# Nanobody variants against a strand-rich face of a ferredoxin subunit

A site built largely from β-strands asks a binder to satisfy exposed backbone groups while covering hydrophobic side chains and accommodating the charges beside them. Here that site lay on the ferredoxin subunit of nitrite reductase and ring-hydroxylating dioxygenase from Methanosarcinaceae, and the binder was a nanobody. All structures and binding effects were predicted, and none was measured.

Target sequence: MSAWIVAMEDKLAEEKMNVITVEGKKILLIRKEGTVYAIDNKCPHMGCPLKGGILEGYVLKCSCHNWGFDIRTGMNAKTGAYVDKPDSKVSTYQTKISDGNISVML

Starting nanobody: ELQLVESGGGLVQAGGSLTVSCAASGRTISNSVLGWSRQAPGKERELVAGITSRGSAFYADTVKGRFTISRDNAKNTLYLQMNSLKPEDTAMYYCAANVQESPGEYSYYWGQGTQVTVSG

Modelled complex:
Amino acid sequence: MSAWIVAMEDKLAEEKMNVITVEGKKILLIRKEGTVYAIDNKCPHMGCPLKGGILEGYVLKCSCHNWGFDIRTGMNAKTGAYVDKPDSKVSTYQTKISDGNISVML
Amino acid sequence: ELQLVESGGGLVQAGGSLTVSCAASGRTISNSVLGWSRQAPGKERELVAGITSRGSAFYADTVKGRFTISRDNAKNTLYLQMNSLKPEDTAMYYCAANVQESPGEYSYYWGQGTQVTVSG
């Protein structure tokens, strides 16, 4: 069901990451240059969580095998060893900031 | 683990008032951002009102001045007072809580909803 949810208060610091679990789905929130991005928290390579990865620019690198994904688009940045599925990507979600809160469209 | 149960819905005449409640069990919600959303038949679910853990309330434009959200942390309960009801307020009303599980980890819970029907 598509719906805006209030994910958290607007207190996510630059380059910090929070995870929201909604009905078993884990969504990673990341602030970069003032904008909050929302992506699946599951790396499509081996299923490792993306929270805690290294963010270099807009590319978030999974901690397990260093596969990177652009947080704006979810597209594979073709980093990491043995990139055998270069078209793998993560889902992204719309966000907005209103009334002192970060909201996500599911 | 956290369960949210709405109550207080029903049939009310246009211009009337109604309070819906959301009782939480299994977990305290005193530190959570809470909210009410509604969904009318054939429409998308929309956020109606929310309230932060510190008590700051916010409202959709369509209900400002008519609806009041409040929380009673001692009773682990969220309320929505709805005044000056209109037929277009007819919807299933859902409460929600965004509960912090650990630093940087939140879980979002919905209730099953309570129906509000405004006639006339």
């Amino acid at each position: 069901m598509s719906a805006w949810i209030v994910a958290m208060e607007d207190k996510l610091a630059e380059e910090k990451m929070n995870v929201i679990t909604v009905e078993g789905k884990k969504i990673l929130l990341i602030r970069k240059e003032g904008t909050v991005y929302a992506i699946d928290n599951k790396c499509p390579h081996m299923g490792c969580p993306l929270k805690g990865g290294i963010l270099e620019g807009y590319v978030l690198k999974c901690s397990c095998h260093n596969w990177g994904f652009d947080i704006r688009t979810g597209m594979n940045a073709k980093t990491g060893a043995y990139v055998d599925k270069p078209d793998s990507k993560v889902s992204t979600y719309q966000t907005k900031i209103s009334d002192g809160n970060i909201s996500v469209m599911l | 683990e956290l369960q949210l149960v709405e109550s207080g819905g029903g049939l009310v005449q246009a211009g009337g008032s109604l309070t819906v409640s959301c009782a939480a069990s299994g977990r305290t919600i005193s530190n959570s951002v809470l909210g009410w959303s509604r969904q009318a038949p054939g429409k998308e679910r929309e956020l109606v009102a929310g309230i932060t853990s510190r008590g700051s309330a916010f409202y959709a434009d369509t209900v400002k001045g008519r609806f009041t959200i409040s929380r009673d942390n001692a009773k682990n309960t969220l309320y929505l007072q709805m005044n000056s009801l209109k037929p277009e307020d007819t919807a299933m009303y859902y409460c929600a809580a965004n509960v912090q599980e650990s630093p940087g980890e939140y879980s979002y819970y919905w209730g099953q909803g309570t129906q509000v029907t405004v006639s006339g």

Numbering is sequential along each chain, not by an antibody scheme, and residues belong to the nanobody unless marked as the target's. Each mutant was built on and compared with the incumbent, the best design up to that point.

## CDR3 and the CDR2 contact at position 58

P103Q+G104L was a far poorer predicted binder than the start. The backbones of both original CDR3 residues had hydrogen-bonded to target K51, and G104 had also paired with the backbone of target V19. The mutant could not be placed reliably on the target. Replacing a rigid proline and a flexible glycine together may have reshaped the loop.

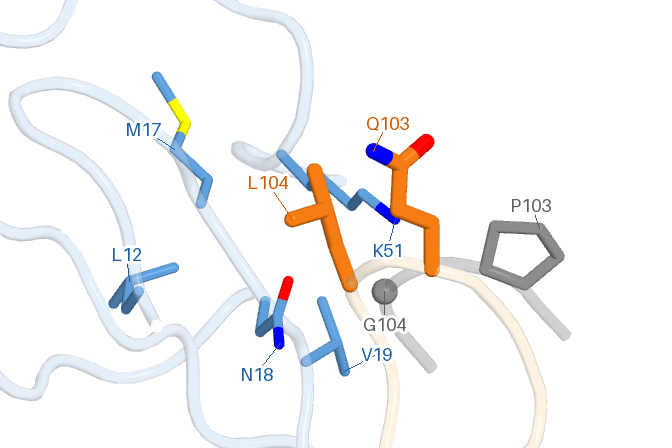
P103Q+G104L overlaid on the incumbent's pose near target M17, N18, V19 and K51, with old side chains gray, new ones orange and target residues blue. Dashes in these pictures mark polar contacts in a single prediction; only those that persist from model to model count as bonds in the text.

Computed binding went down sharply with F58H+Y108S. In CDR2, F58 had rested against target V6, D99 and N101, while Y108 in CDR3 had covered target I5 and V22 and paired with the backbone of target T21. No dependable pose emerged. Both replacements reduced hydrophobic surface, a plausible cause that could not be assigned to either alone.

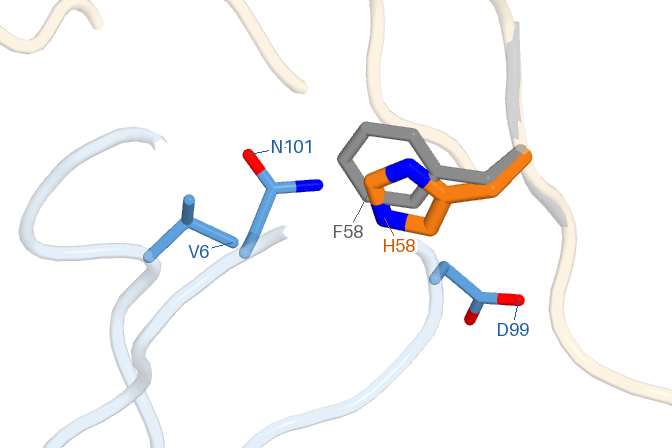
F58H overlaid on the incumbent's pose beside target V6, D99 and N101.

N98G was predicted to diminish binding. This CDR3 asparagine had lain against target A7 and hydrogen-bonded to its backbone. The mutant's placement was uncertain, but glycine has no side chain to offer there and may also have loosened the base of the loop.

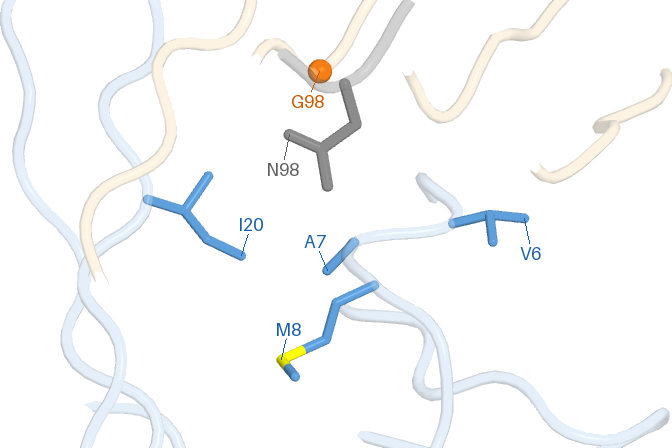
N98G beside target V6, A7, M8 and I20.

G104L+Y108Q was much less likely to bind, by the model, and gave no trustworthy complex. The original residues had made backbone bonds to target V19 and T21, respectively. Leucine may have restricted the loop, while polar glutamine would be a weak substitute for a ring over target I5 and V22.

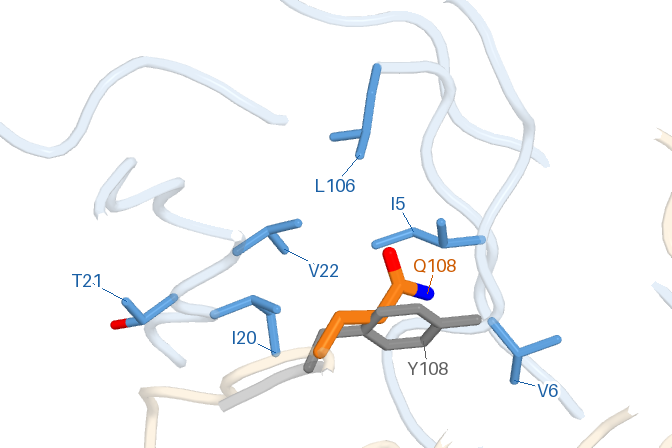
Y108Q overlaid on the incumbent's pose near target I5, T21 and V22.

G104H+Y106L also made a far poorer predicted binder. Y106 had leaned on target N18 and I20, its backbone pairing with target V19 and T21 alongside the bond from G104. Without a reliable pose, loss of the ring could not be separated from the added bulk at 104.

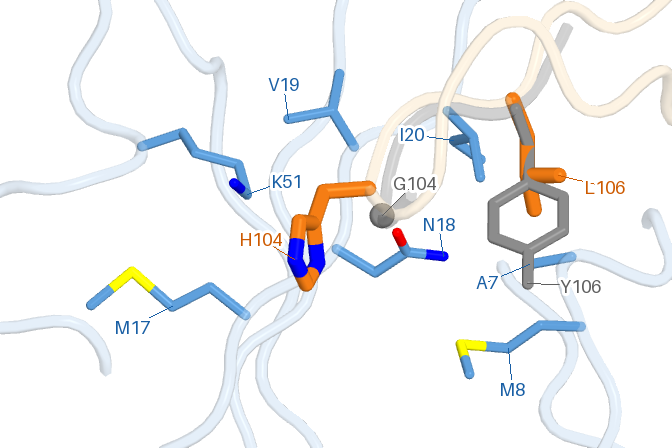
G104H+Y106L near target N18, V19, I20 and K51.

With Y108V alone, computed binding went down, and the binding geometry became uncertain. Valine is hydrophobic and suits strands, so the result suggested that covering target I5 and V22 also required the reach or flat surface of a ring.

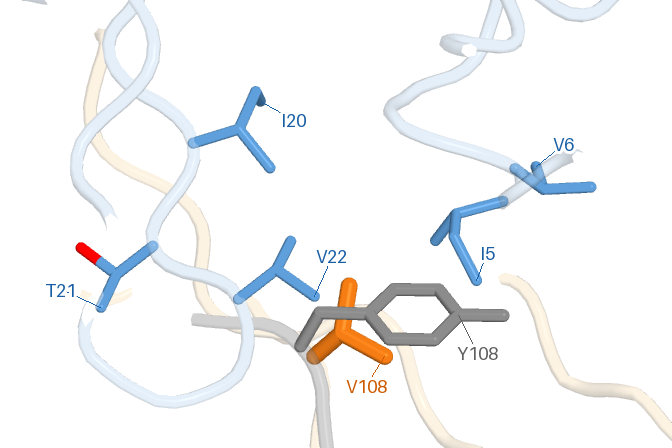
Y108V facing target I5, V6, I20, T21 and V22.

F58H+S107N was less likely to bind, by the model. S107 had only grazed target T21, whereas F58 had sat against target V6, D99 and N101. The more polar histidine, present in an earlier losing pair, was a reasonable suspect, but it was never tested alone and the mutant's contacts could not be established.

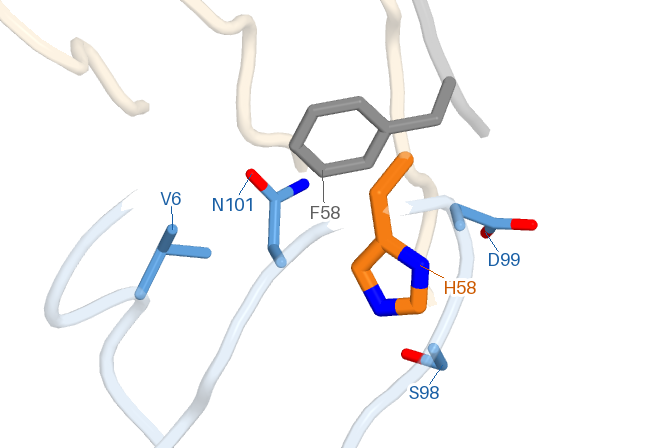
F58H near target V6, S98, D99 and N101.

G104Q+Y108L was predicted to diminish binding greatly. No credible pose showed whether the backbone bonds to target V19 and T21 survived. Leucine kept position 108 hydrophobic, so the cost may have come from losing the ring, the glycine's flexibility or both. The starting design remained the incumbent.

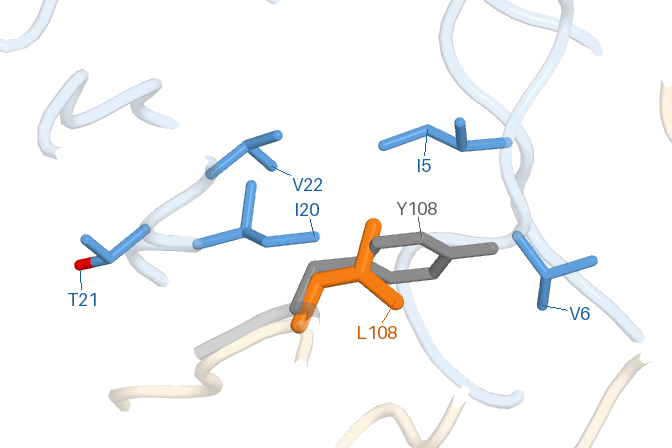
Y108L beside target I5, V6, I20, T21 and V22.

S107Q was a far better predicted binder. Where serine had scarcely reached target T21, glutamine lay against it and hydrogen-bonded to its backbone. Elsewhere, V33 in CDR1 gained contact with target V6 and M8, and framework L47 with target W4. The longer side chain may have secured CDR3 and helped seat the whole nanobody. This mutant became the incumbent.

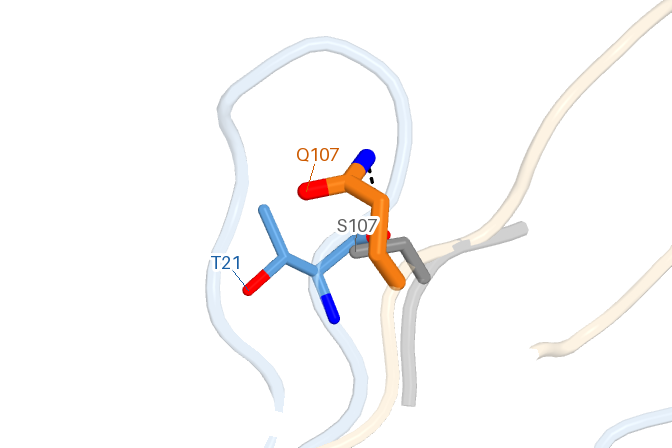
S107Q beside target T21.

## CDR2 and the CDR3 contact at position 104

Computed binding fell with T52N. Asparagine touched target E9, as threonine had, and added no hydrogen bond. Meanwhile, Y108 lost a bond that it made in the incumbent to the backbone of target V6, which suggested a small shift across the interface.

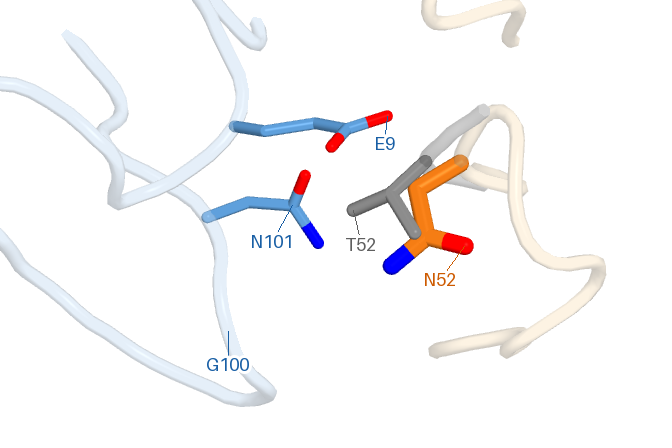
T52N near target E9, G100 and N101.

S56N left computed binding essentially unchanged. Both serine and asparagine merely brushed target D99, consistent with a peripheral side chain, and the replacement was not kept.

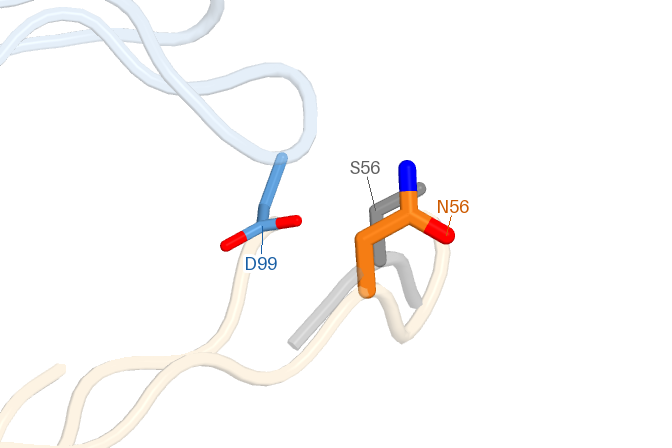
S56N beside target D99.

The combination T52N+S56N was a poorer predicted binder. Contacts with target E9 and D99 stayed as before, and Y108 again lost its bond to target V6. Given the single mutants, T52N probably accounted for the decline.

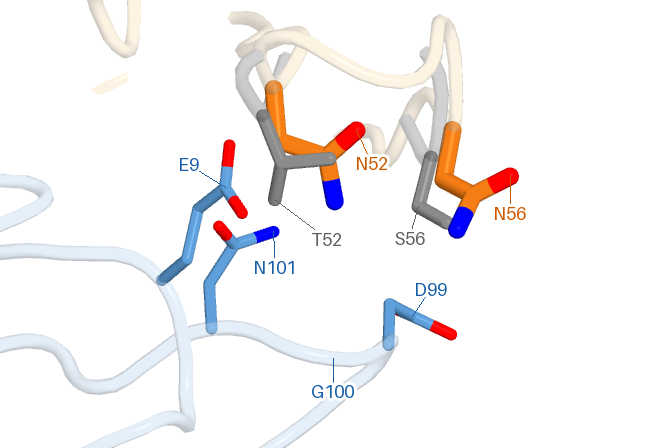
T52N+S56N near target E9, D99, G100 and N101.

F58L+G104H was predicted to boost binding and became the incumbent. L58 retained the contacts with target V6, D99 and N101. H104 kept the backbone pairing with target V19 and added hydrogen bonds to target N18 and the backbone of target M17. It rested against target K51, which lost both its bond to the backbone at 104 and its salt bridge with E105. S56 gained a bond to the backbone of target D99. Neither replacement could be credited alone, but glycine at 104 was evidently not essential in this background.

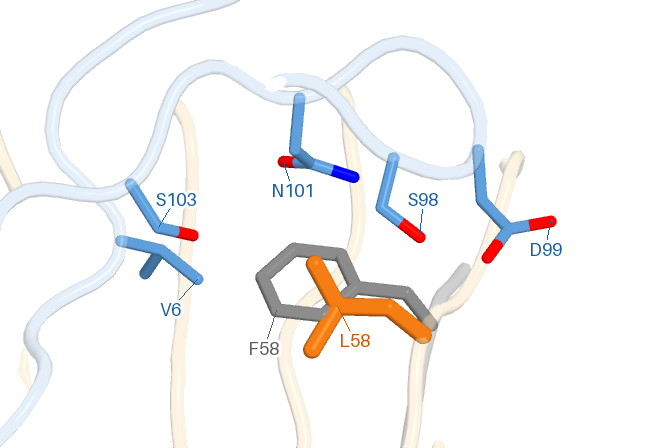
F58L among target V6, S98, D99, N101 and S103.

With T52N+H104G, computed binding went up again, and both replacements were carried forward. Restoring glycine gave up the histidine's bonds but recovered the backbone bond and the E105 salt bridge to target K51. N52 kept its contact with target E9 and now hydrogen-bonded to target N101 and the backbone of target G100, while S56 switched its bond from target D99 to target N101. Asparagine had made neither bond when F58 was present, so the smaller L58 may have let it reach these partners, although its effect was not isolated.

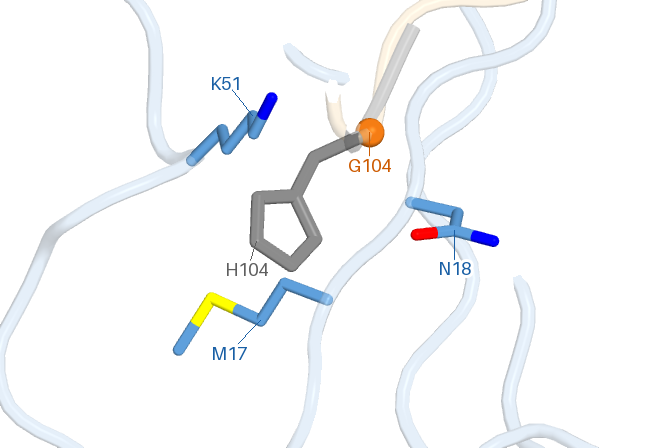
H104G near target M17, N18 and K51.

## The CDR2 rim, CDR1 and the CDR3 strand

A57V made the nanobody less likely to bind, by the model. Alanine had lightly touched target D99 and N101, and valine only the former. Neighbouring S56 lost its backbone bond to target N101, perhaps because the branched side chain displaced this stretch of CDR2.

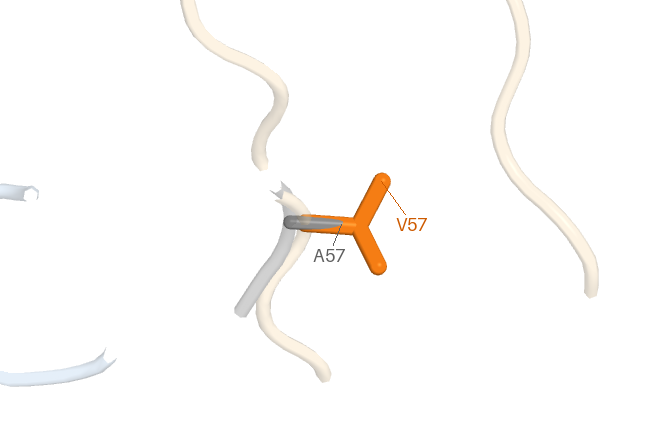
A57V, with no target residue near enough to be drawn.

S56M+Y108F was about as good a predicted binder as the incumbent and was not adopted. M56 kept the backbone bond to target N101 and added contact with target D99 and G100. F108 still covered target I5 and V22 but, lacking the hydroxyl, lost the bond to target V6. N98 gained contact with target A7 and I20, while N52 lost its bond to target N101. Gains and losses may have cancelled.

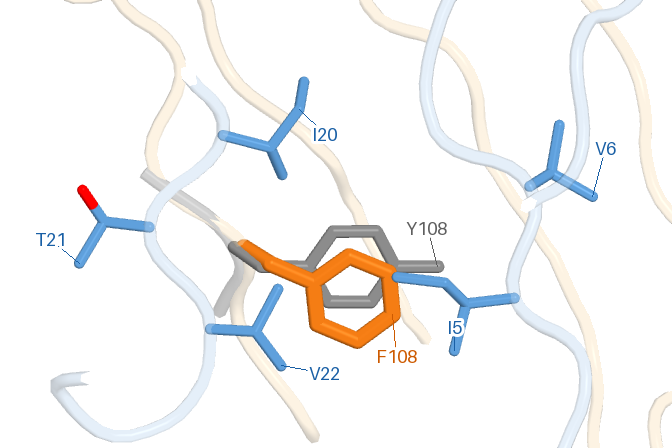
Y108F facing target I5, V6, I20, T21 and V22.

L34M made no appreciable difference to computed binding and was not retained. Neither residue at this CDR1 position touched the target consistently, which probably explained why a conservative exchange was tolerated.

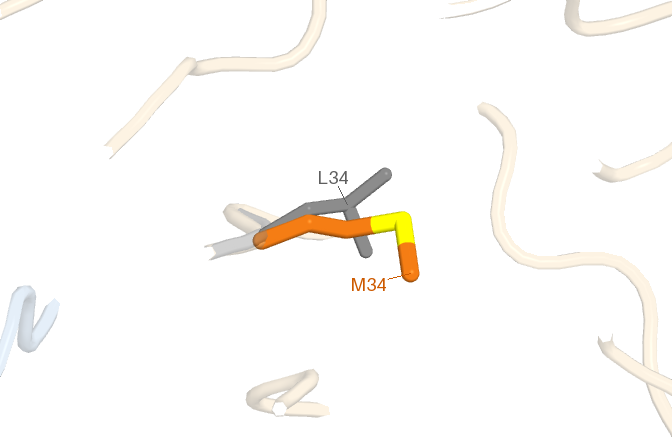
L34M, with no target residue within drawing range.

Q107S+Y108L was predicted to diminish binding. Serine gave up the glutamine's hydrogen bond and close contact with target T21. Leucine still touched target I5 and V22 and paired with target T21, but lost the bond to target V6. Framework W110 lost contact with target E23, S56 switched its bond back to target D99, and N98 gained contact with target A7. The earlier result for S107Q suggested that its reversal explained at least part of the loss.

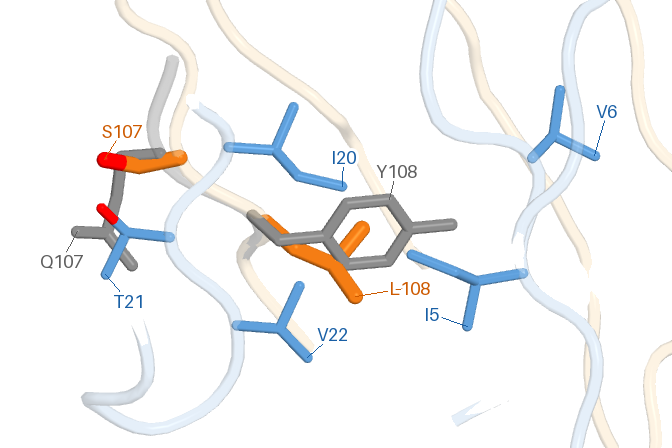
Q107S+Y108L beside target I5, V6, I20, T21 and V22.

## The interface as a whole

The top-ranked design carried T52N+F58L+S107Q. It was a far better predicted binder than the start, with a confidently modelled interface.

Final nanobody: ELQLVESGGGLVQAGGSLTVSCAASGRTISNSVLGWSRQAPGKERELVAGINSRGSALYADTVKGRFTISRDNAKNTLYLQMNSLKPEDTAMYYCAANVQESPGEYQYYWGQGTQVTVSG

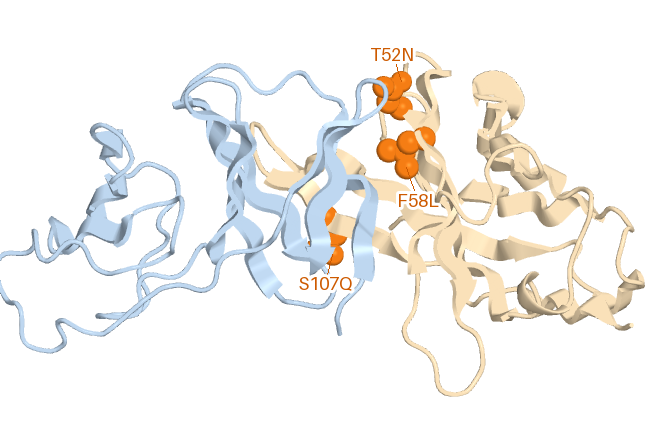
The final complex, with the target pale blue, the nanobody pale orange and the side chains of T52N+F58L+S107Q as orange spheres.

The predictions favored a CDR3 whose backbone paired with target V19 and T21 through positions 104, 106 and 108. Along that strand they favored tyrosine at 106 over target N18 and I20, glutamine at 107 against target T21, and an aromatic ring at 108 over target I5 and V22. Q107 was the only gain isolated by a single replacement. Around the strand, the preferred design had N98 bonded to target A7 and P103, G104 and acidic E105 engaging target K51.

In CDR2, the predictions favored hydrophobic leucine at 58 against target V6, a small residue at 57, and asparagine at 52 only where it could bond to target G100 and N101. Positions 34 and 56 tolerated the replacements tried. The model disfavored glycine at 98 and valine at 57 or 108. On the weaker evidence of paired replacements, it also argued against histidine at 58, glutamine at 103, leucine or glutamine at 104, and loss of the ring at 106 or 108.